# Nanobody variants against a helical site on P21908

A glutamate at the end of a helix stands out at this site, its charge set among leucine, isoleucine and valine side chains. It belongs to the target, the protein with UniProt accession P21908, and the binder is a nanobody. Every structure and every change in binding described here is computed, not measured.

Target sequence: MEIVAIDIGGTHARFSIAEVSNGRVLSLGEETTFKTAEHASLQLAWERFGEKLGRPLPRAAAIAWAGPVHGEVLKLTNNPWVLRPATLNEKLDIDTHVLINDFGAVAHAVAHMDSSYLDHICGPDEALPSDGVITILGPGTGLGVAHLLRTEGRYFVIETEGGHIDFAPLDRLEDKILARLRERFRRVSIERIISGPGLGNIYEALAAIEGVPFSLLDDIKLWQMALEGKDNLAEAALDRFCLSLGAIAGDLALAQGATSVVIGGGVGLRIASHLPESGFRQRFVSKGRFERVMSKIPVKLITYPQPGLLGAAAAYANKYSEVE

Starting nanobody: EVQLVESGGRLVRTGGSLRLSCAASGQRMAGTAMGWFRQAPGKEREVVAAISWSGNYTWHADFVKGRFTISRDNAKNTVYLQMNSLKPEDTAVYYCAAGGHYETLSAYDYWGQGTQVTVSS

Here is the predicted structure of the unmutated complex.
Amino acid sequence: MEIVAIDIGGTHARFSIAEVSNGRVLSLGEETTFKTAEHASLQLAWERFGEKLGRPLPRAAAIAWAGPVHGEVLKLTNNPWVLRPATLNEKLDIDTHVLINDFGAVAHAVAHMDSSYLDHICGPDEALPSDGVITILGPGTGLGVAHLLRTEGRYFVIETEGGHIDFAPLDRLEDKILARLRERFRRVSIERIISGPGLGNIYEALAAIEGVPFSLLDDIKLWQMALEGKDNLAEAALDRFCLSLGAIAGDLALAQGATSVVIGGGVGLRIASHLPESGFRQRFVSKGRFERVMSKIPVKLITYPQPGLLGAAAAYANKYSEVE
Amino acid sequence: EVQLVESGGRLVRTGGSLRLSCAASGQRMAGTAMGWFRQAPGKEREVVAAISWSGNYTWHADFVKGRFTISRDNAKNTVYLQMNSLKPEDTAVYYCAAGGHYETLSAYDYWGQGTQVTVSS
């Protein structure tokens, strides 16, 4: 059956026709991207997509939404659209929909993703196990965390706010980083470290600890400096970012009994070549007497471009077409 | 696996100069403090110099101040010790080490095999 897959972010929304059957996504059509500021509502963008295709749209939608999906009214920063789930079917003239958060969509995509889109980072260089828990985390504008249980040919996605758990320091420098960040944020979640803005937070803390001046840099320039190796302090911040990413990935894997870990998000792609050379693996496995267990867990990186549409379609297939 | 490999140790005359290098492999060490230690025969290992993750803060033991300078190049994953005005009492095996912070000399997690420096009269 055909459905409309939609990936809604702050400034852009992406639409595609997806073919779903027997719990699977068979195809994704050509993507149409709208600037959310140029359309007053989701309904208007929906109608514009139908006009572009020159046909009636399917009466089914799958929506990945870049924010919390629980509540009567959904809003995003930098997006004028307001979604009311209770009236969504009426407003779009559809019979069925799924509405999931954007990182839940990433988890659904991983369940359907070809192994060629999962690059090896550390641990055994093997395909993801067919059964067990996959811990999925993705630094981007924030830190997404989800868990994926695969069992008996089925899968279940657990959406979480795991990026908001506390940052735990693991050496004296991180004790000082935490103290510095508490001055700004009071409670320091791991998202304050493991996110696009998080590199800047680390960089500022490291400068303050050394007693050196620094200029406020935008995230793009700071990330570029760190990745290009043009500035020692920026590189130190990137190394600390990778250490902390390894530490939290390992903690989440332990807590959930994971058999594999998958890294995603826009920042994940940016650091892909740095992760194998960094202290990520050492922090991931350093869980005391559980080090040997941790060393057997494969860690992969998502390279699939923009998994939100695939994940939305997969979530719909999982809910409505699996029994056919 | 992490490895620290020192190089540059050799025989030099009193008053001479020498530069030691320590190349790290297996992991980037940019986010850690690094240091140089030495151990003369029959003596305890002692700290010579330490450097912060950025290289902006350095510390040198009093017995080498003004003569030795620690530096690092994070892009090359390497720390250096420039040794000038060498004395016979500088004769030792020199070790490089890396750890989480420079304030605690015993907190270094990784150690090199050492390089021999001999200063002759």
């Amino acid at each position: 059956m055909e459905i409309v897959a939609i990936d809604i972010g702050g400034t852009h929304a992406r639409f595609s026709i997806a073919e779903v059957s027997n719990g699977r996504v068979l195809s994704l059509g050509e993507e149409t991207t709208f600037k959310t500021a140029e359309h007053a509502s989701l309904q208007l963008a929906w109608e514009r997509f139908g006009e572009k295709l020159g046909r009636p749209l399917p009466r089914a939608a799958a929506i990945a939404w870049a924010g919390p999906v629980h509540g009567e009214v959904l809003k995003l920063t930098n997006n004028p659209w307001v979604l009311r789930p209770a009236t969504l079917n009426e407003k779009l003239d559809i019979d069925t929909h799924v509405l999931i958060n954007d990182f839940g969509a990433v988890a659904h995509a991983v369940a359907h993703m070809d192994s060629s889109y999962l690059d090896h980072i550390c641990g055994p260089d093997e395909a993801l196990p067919s059964d067990g828990v996959i811990t999925i985390l993705g630094p981007g504008t924030g830190l997404g965390v989800a868990h994926l249980l695969r069992t008996e040919g089925r899968y279940f996605v657990i959406e979480t706010e795991g990026g908001h758990i506390d940052f735990a320091p693991l050496d004296r420098l991180e004790d000082k980083i935490l103290a510095r960040l508490r001055e700004r944020f009071r409670r320091v979640s791991i998202e304050r470290i493991i996110s696009g803005p998080g590199l800047g937070n680390i960089y500022e803390a490291l400068a303050a600890i050394e007693g050196v001046p620094f200029s406020l840099l935008d995230d793009i320039k700071l990330w570029q400096m760190a990745l290009e190796g043009k500035d020692n302090l920026a590189e130190a911040a990137l190394d600390r970012f990778c250490l902390s990413l390894g530490a939290i990935a390992g903690d989440l894997a332990l807590a959930q009994g994971a058999t594999s870990v998958v890294i995603g998000g826009g920042v994940g792609l940016r650091i892909a070549s740095h992760l194998p050379e960094s202290g990520f693996r050492q922090r991931f496995v350093s869980k005391g007497r559980f080090e040997r267990v941790m060393s057997k867990i494969p860690v992969k990186l998502i390279t699939y471009p923009q998994p939100g549409l695939l994940g939305a379609a997969a979530a719909y297939a999982n809910k409505y077409s699996e029994v056919e | 696996e992490v490895q620290l490999v020192e190089s540059g140790g050799r025989l030099v005359r009193t008053g001479g100069s020498l530069r030691l290098s320590c190349a790290a492999s297996g992991q980037r060490m940019a986010g850690t403090a690094m240091g140089w230690f030495r151990q003369a025969p029959g003596k305890e290992r002692e700290v010579v110099a330490a450097i912060s993750w950025s290289g902006n803060y350095t510390w040198h033991a009093d017995f080498v101040k003004g003569r030795f300078t620690i530096s690092r190049d994070n892009a090359k994953n390497t720390v250096y010790l420039q040794m000038n005005s060498l004395k016979p009492e500088d004769t030792a095996v020199y070790y490089c080490a890396a750890g989480g912070h420079y304030e605690t000399l015993s907190a270094y997690d990784y150690w090199g095999q050492g390089t021999q420096v001999t200063v002759s009269s």

Residues are numbered sequentially along each chain, without an antibody numbering scheme, which makes that glutamate Glu210. The starting nanobody, the current lead at the outset, has no reliably predicted position on the target.

## CDR2 and the neighbouring binding loops

Ser54 to Asn in CDR2, together with His101 to Trp in CDR3, ranks worse than the start. Neither design can be placed on the target with confidence, so contacts cannot explain the difference. The start remains the current lead.

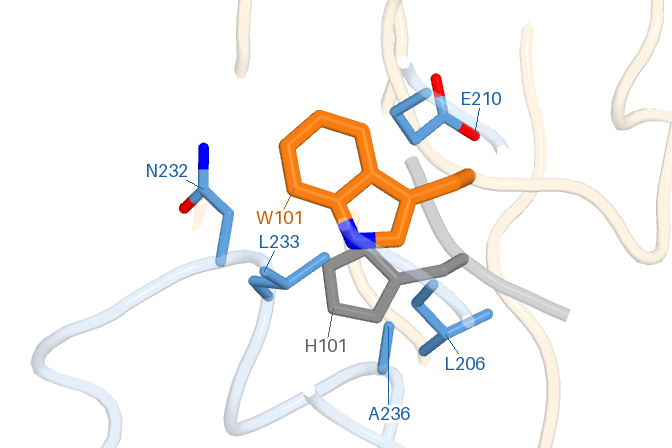
His101 to Trp, with the old binder overlaid on the new pose, showing the old side chain in gray, the new one in orange and target Leu206, Glu210, Asn232, Leu233 and Ala236 in blue. Here and below, any dashes link polar atoms that lie close in one sampled model; the text follows the consensus of the predictions, so the two can differ.

With Ser54 to Gly and Asn56 to Gly, both in CDR2, the modelled interaction gets much stronger. The nanobody now takes a defined position: the Gly54 backbone hydrogen-bonds to target Glu210, and Gly56 grazes target Glu210 and Val212. Glycine lacks a side chain and permits unusual backbone angles, which may let the loop turn closely around the carboxylate. The effects cannot be separated, and both mutations enter the current lead.

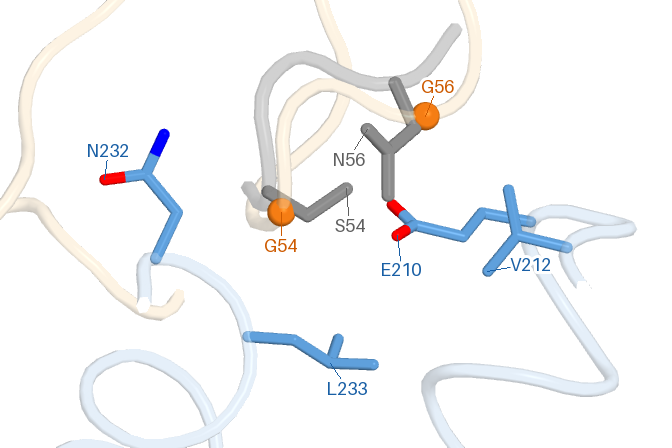
Ser54 to Gly and Asn56 to Gly, with target Glu210, Val212, Asn232 and Leu233.

Combining Met29 to Ile in CDR1 with Gly56 to Asn is expected to reduce affinity sharply. In the current lead, Met29 only brushes target Asp239 and Gly56 lies at the edge of target Glu210 and Val212. The variant has no dependable placement. Asparagine may disturb the CDR2 turn, though the branched isoleucine could also contribute.

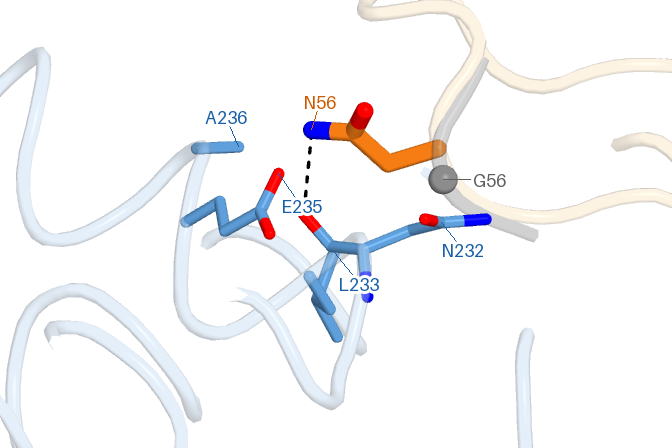
Gly56 to Asn, with the old binder overlaid on the new pose and target Asn232, Leu233, Glu235 and Ala236 drawn.

Ala30 to Val in CDR1, paired with Gly56 to Asn, ranks far worse. Ala30 rests against target Glu235 in the current lead, whereas the variant's binding mode is uncertain. Valine may be too bulky there, but the returning Asn56 is an equally plausible cause.

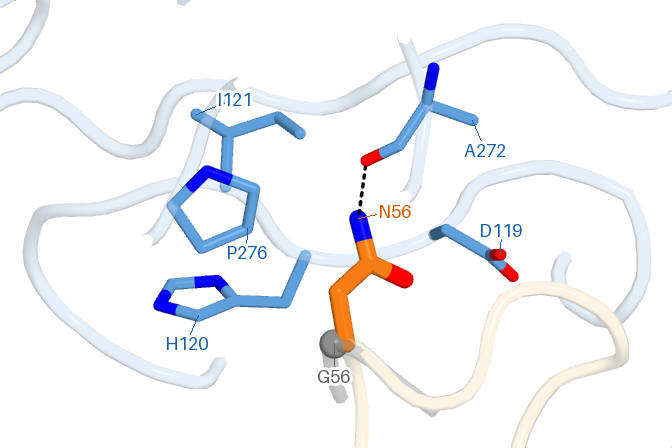
Gly56 to Asn in an overlay of the old binder on the new pose, with target Asp119, His120, Ile121, Ala272 and Pro276.

## CDR3 position 100 and the CDR2 turn

Gly100 to Ile, alone in CDR3, is predicted to be strongly deleterious. Gly100 has no persistent contact with the target, yet replacing it leaves the complex poorly defined. A bulky, branched hydrocarbon perhaps does not fit this part of the loop.

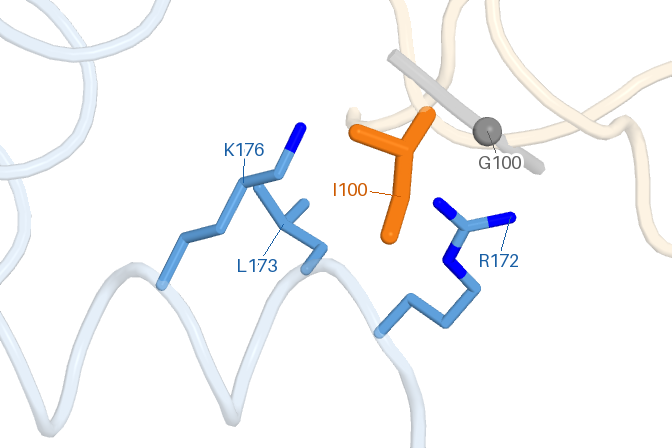
Gly100 to Ile, with the old binder overlaid on the new pose beside target Arg172, Leu173 and Lys176.

The variant carrying Gly55 to Asn and Gly56 to Asn is predicted to bind much more weakly. Both glycines skim target Glu210, and with asparagines no clear arrangement emerges. Every design with Asn56 so far shares this uncertainty, which suggests that it suits the turn poorly, although none isolates it.

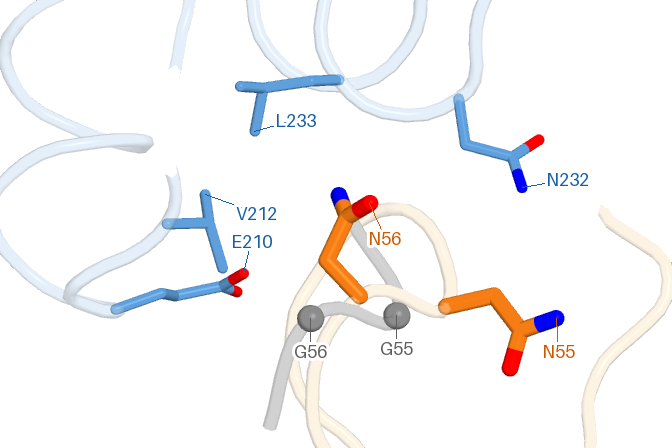
Gly55 to Asn and Gly56 to Asn, with target Glu210, Val212, Asn232 and Leu233.

Gly100 to Ser is predicted to be beneficial. Where glycine has no lasting partner, serine sits against target Asp171, and over in CDR1, Gln27 gains a hydrogen bond to target Gln282. Taken with the isoleucine result, this suggests room for a small polar side chain beside the aspartate. Ser100 joins the current lead.

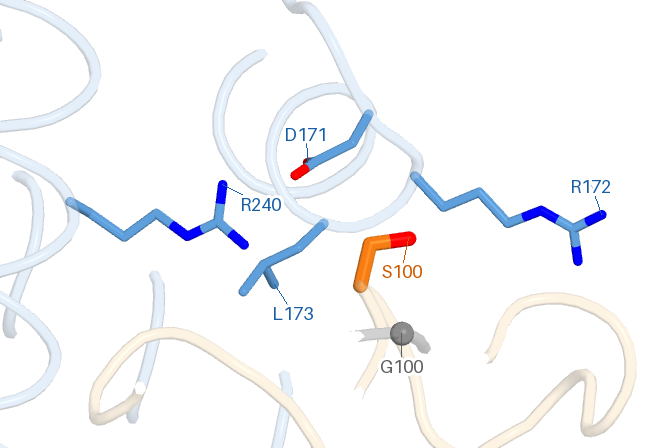
Gly100 to Ser, with target Asp171, Arg172, Leu173 and Arg240.

## The hydrophobic patch and its polar surroundings

With Ala30 to Met and Trp53 to Val, the modelled interaction gets much weaker. In the current lead, Trp53 of CDR2 nestles among target Leu173, Leu206, Ile209, Glu210 and Ala236, hydrogen-bonding to Glu210 and the Leu206 backbone. The variant cannot be positioned reliably. Valine probably leaves much of this patch uncovered, while methionine may crowd target Glu235, where Ala30 fits.

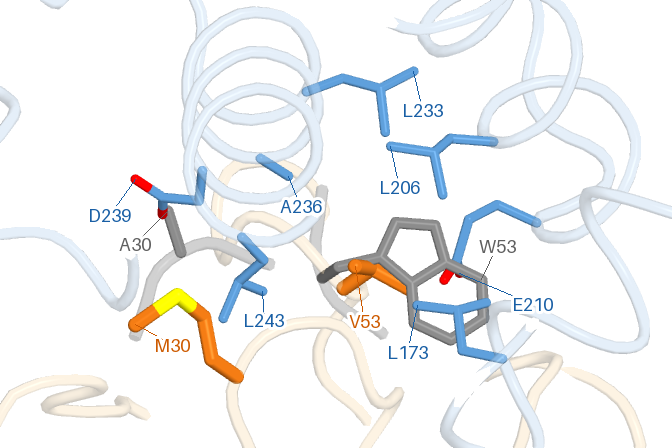
Trp53 to Val and Ala30 to Met, with target residues including Leu173, Leu206, Glu210, Ala236 and Asp239.

Gln27 to Lys in CDR1 ranks far worse. The glutamine lies against target Ser278 and Gly279 and hydrogen-bonds to Gln282, but with lysine the placement becomes doubtful. A neutral amide, able both to donate and to accept hydrogen bonds, may suit this edge better than a longer, charged side chain.

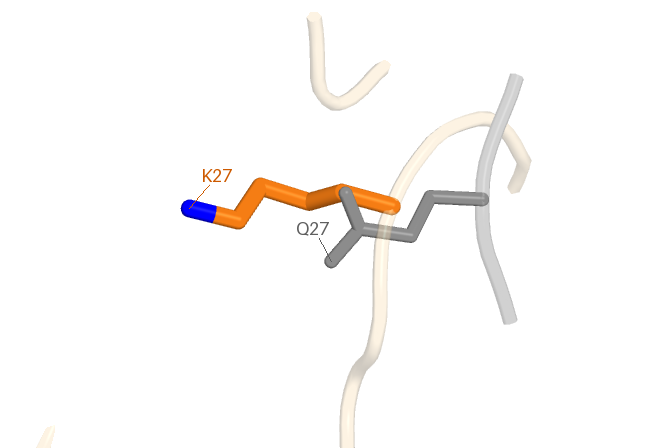
Gln27 to Lys, with the old binder overlaid on the new pose.

Glu103 to Lys in CDR3 is expected to reduce affinity greatly. The glutamate forms a salt bridge with target Lys176, and the variant has no trustworthy binding geometry. Reversing the charge likely turns attraction into repulsion. The current lead is unchanged.

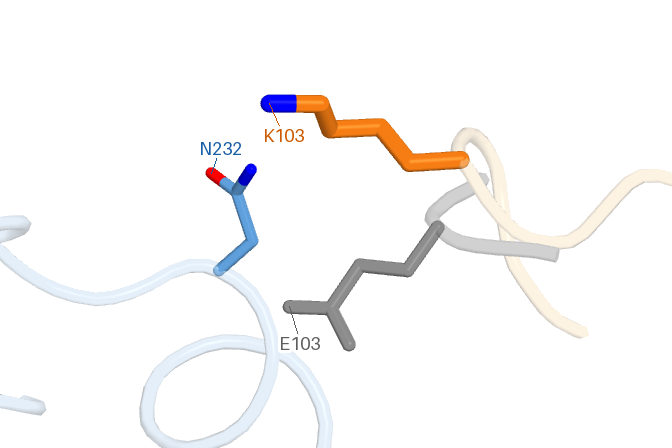
Glu103 to Lys, with the old binder overlaid on the new pose and target Asn232 drawn.

## The binding loops along the target's helices

A variant with Thr32 to Tyr in CDR1, plus His101 to Trp and Ala107 to Glu in CDR3, is predicted to bind more tightly. Thr32 and Ala107 make no consistent contact, whereas Tyr32 reaches target Leu243 and Glu107 forms a salt bridge with target Arg172. His101 leans on target Lys176, and the larger tryptophan also covers Arg172, Leu173 and Ile209.

Nearby, Ser100 gains hydrogen bonds to the target backbone at Arg172 and Leu173, while binder Gln27 and Tyr110 lose theirs to target Gln282. Added packing and charge pairing plausibly outweigh these losses, but no single mutation can take the credit, and Trp101 also appears in the earlier, lower-ranked Asn54 variant. All three pass into the current lead.

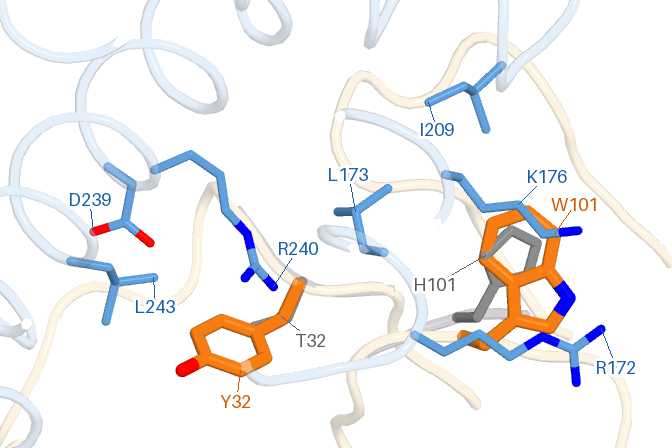
His101 to Trp and Thr32 to Tyr, with target residues including Arg172, Leu173, Lys176, Ile209 and Leu243.

Together, Arg28 to His, Gly56 to Lys and Trp101 to Asp are predicted to be strongly deleterious. In CDR1, Arg28 forms salt bridges with target Glu235 and Glu277. Histidine gives these up, though it hydrogen-bonds to Glu277 and contacts target His274. Asp101 pairs with target Lys176 and still touches Arg172, but leaves Leu173 and Ile209. Lys56 keeps the backbone hydrogen bond that Gly56 now makes to target Glu210 and adds contact with Val212, so this position can hold a side chain.

Elsewhere, Trp53 loses its hydrogen bonds. The combined losses seem to outweigh the gains, which include a salt bridge from binder Glu1 to target Arg281.

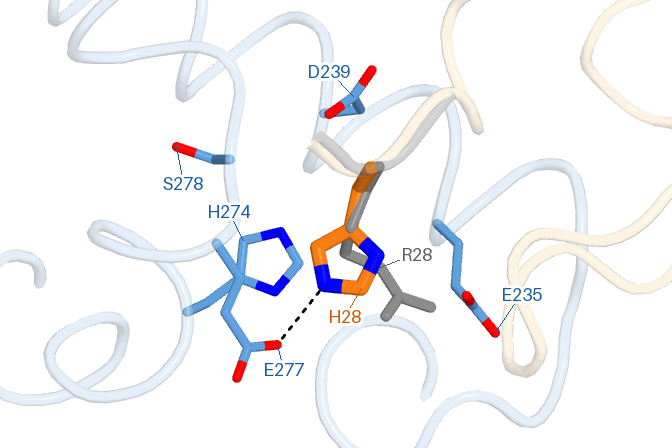
Arg28 to His, with target Glu235, Asp239, His274, Glu277 and Ser278.

Ala30 to Lys, Trp53 to Lys and Gly55 to His give a variant that ranks far worse. In the current lead, Ala30 sits against target Glu235 and Asp239, Trp53 covers the hydrophobic patch, and Gly55 just reaches target Glu210. The mutated nanobody finds no convincing orientation. Replacing the aromatic ring with a charged chain is a likely cause, though the other mutations may share the blame.

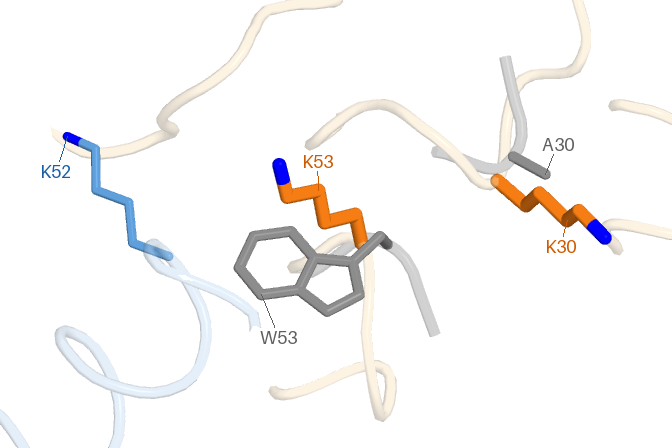
Trp53 to Lys and Ala30 to Lys, with the old binder overlaid on the new pose and target Lys52 drawn.

Trp101 to Gln is predicted to be roughly neutral. Glutamine stays against target Arg172 and hydrogen-bonds to it, but gives up contact with Leu173, Lys176 and Ile209. Binder Glu103 switches its salt bridge from target Arg172 to Lys176, while binder Tyr102 and Tyr110 gain hydrogen bonds to the target's Ile209 backbone and Gln282, respectively. These polar contacts may offset the lost packing. The current lead keeps Trp101.

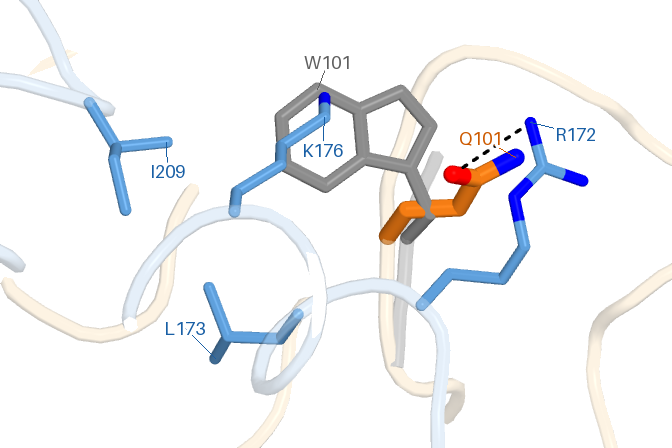
Trp101 to Gln, with target Arg172, Leu173, Lys176 and Ile209.

## The whole interface

The best design overall carries Thr32 to Tyr, Ser54 to Gly, Asn56 to Gly, Gly100 to Ser, His101 to Trp and Ala107 to Glu. It ranks far better than the start, and its interface is predicted with confidence.

Final nanobody: EVQLVESGGRLVRTGGSLRLSCAASGQRMAGYAMGWFRQAPGKEREVVAAISWGGGYTWHADFVKGRFTISRDNAKNTVYLQMNSLKPEDTAVYYCAAGSWYETLSEYDYWGQGTQVTVSS

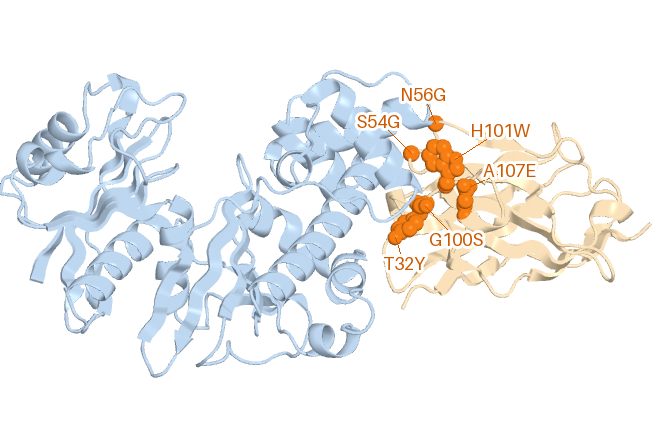
The final complex, with the target in pale blue, the binder in pale orange and side chains that differ from the start as orange spheres.

The predictions favor a large aromatic residue at binder position 53, covering target Leu173, Leu206, Ile209 and Ala236, followed by a glycine-rich turn that offers its backbone to target Glu210. In CDR1 they favor a neutral amide at 27 and, on the evidence of combined mutations, arginine at 28 facing target Glu235 and Glu277, a small residue at 30 and tyrosine at 32. Framework Arg72, Asn74 and Ala75 add contacts around target Asn232 and Glu235, but are untested.

In CDR3, the predictions favor a small polar residue at 100 and acidic residues at 103 and probably 107, facing target Arg172 and Lys176. Position 101 accepts either tryptophan packing or glutamine hydrogen bonding. The clearest choices to avoid are lysine at 27 or 103 and isoleucine at 100. Asparagine at 56, larger residues at 30 and replacements for Trp53 also look unfavorable, although each appears only alongside other mutations.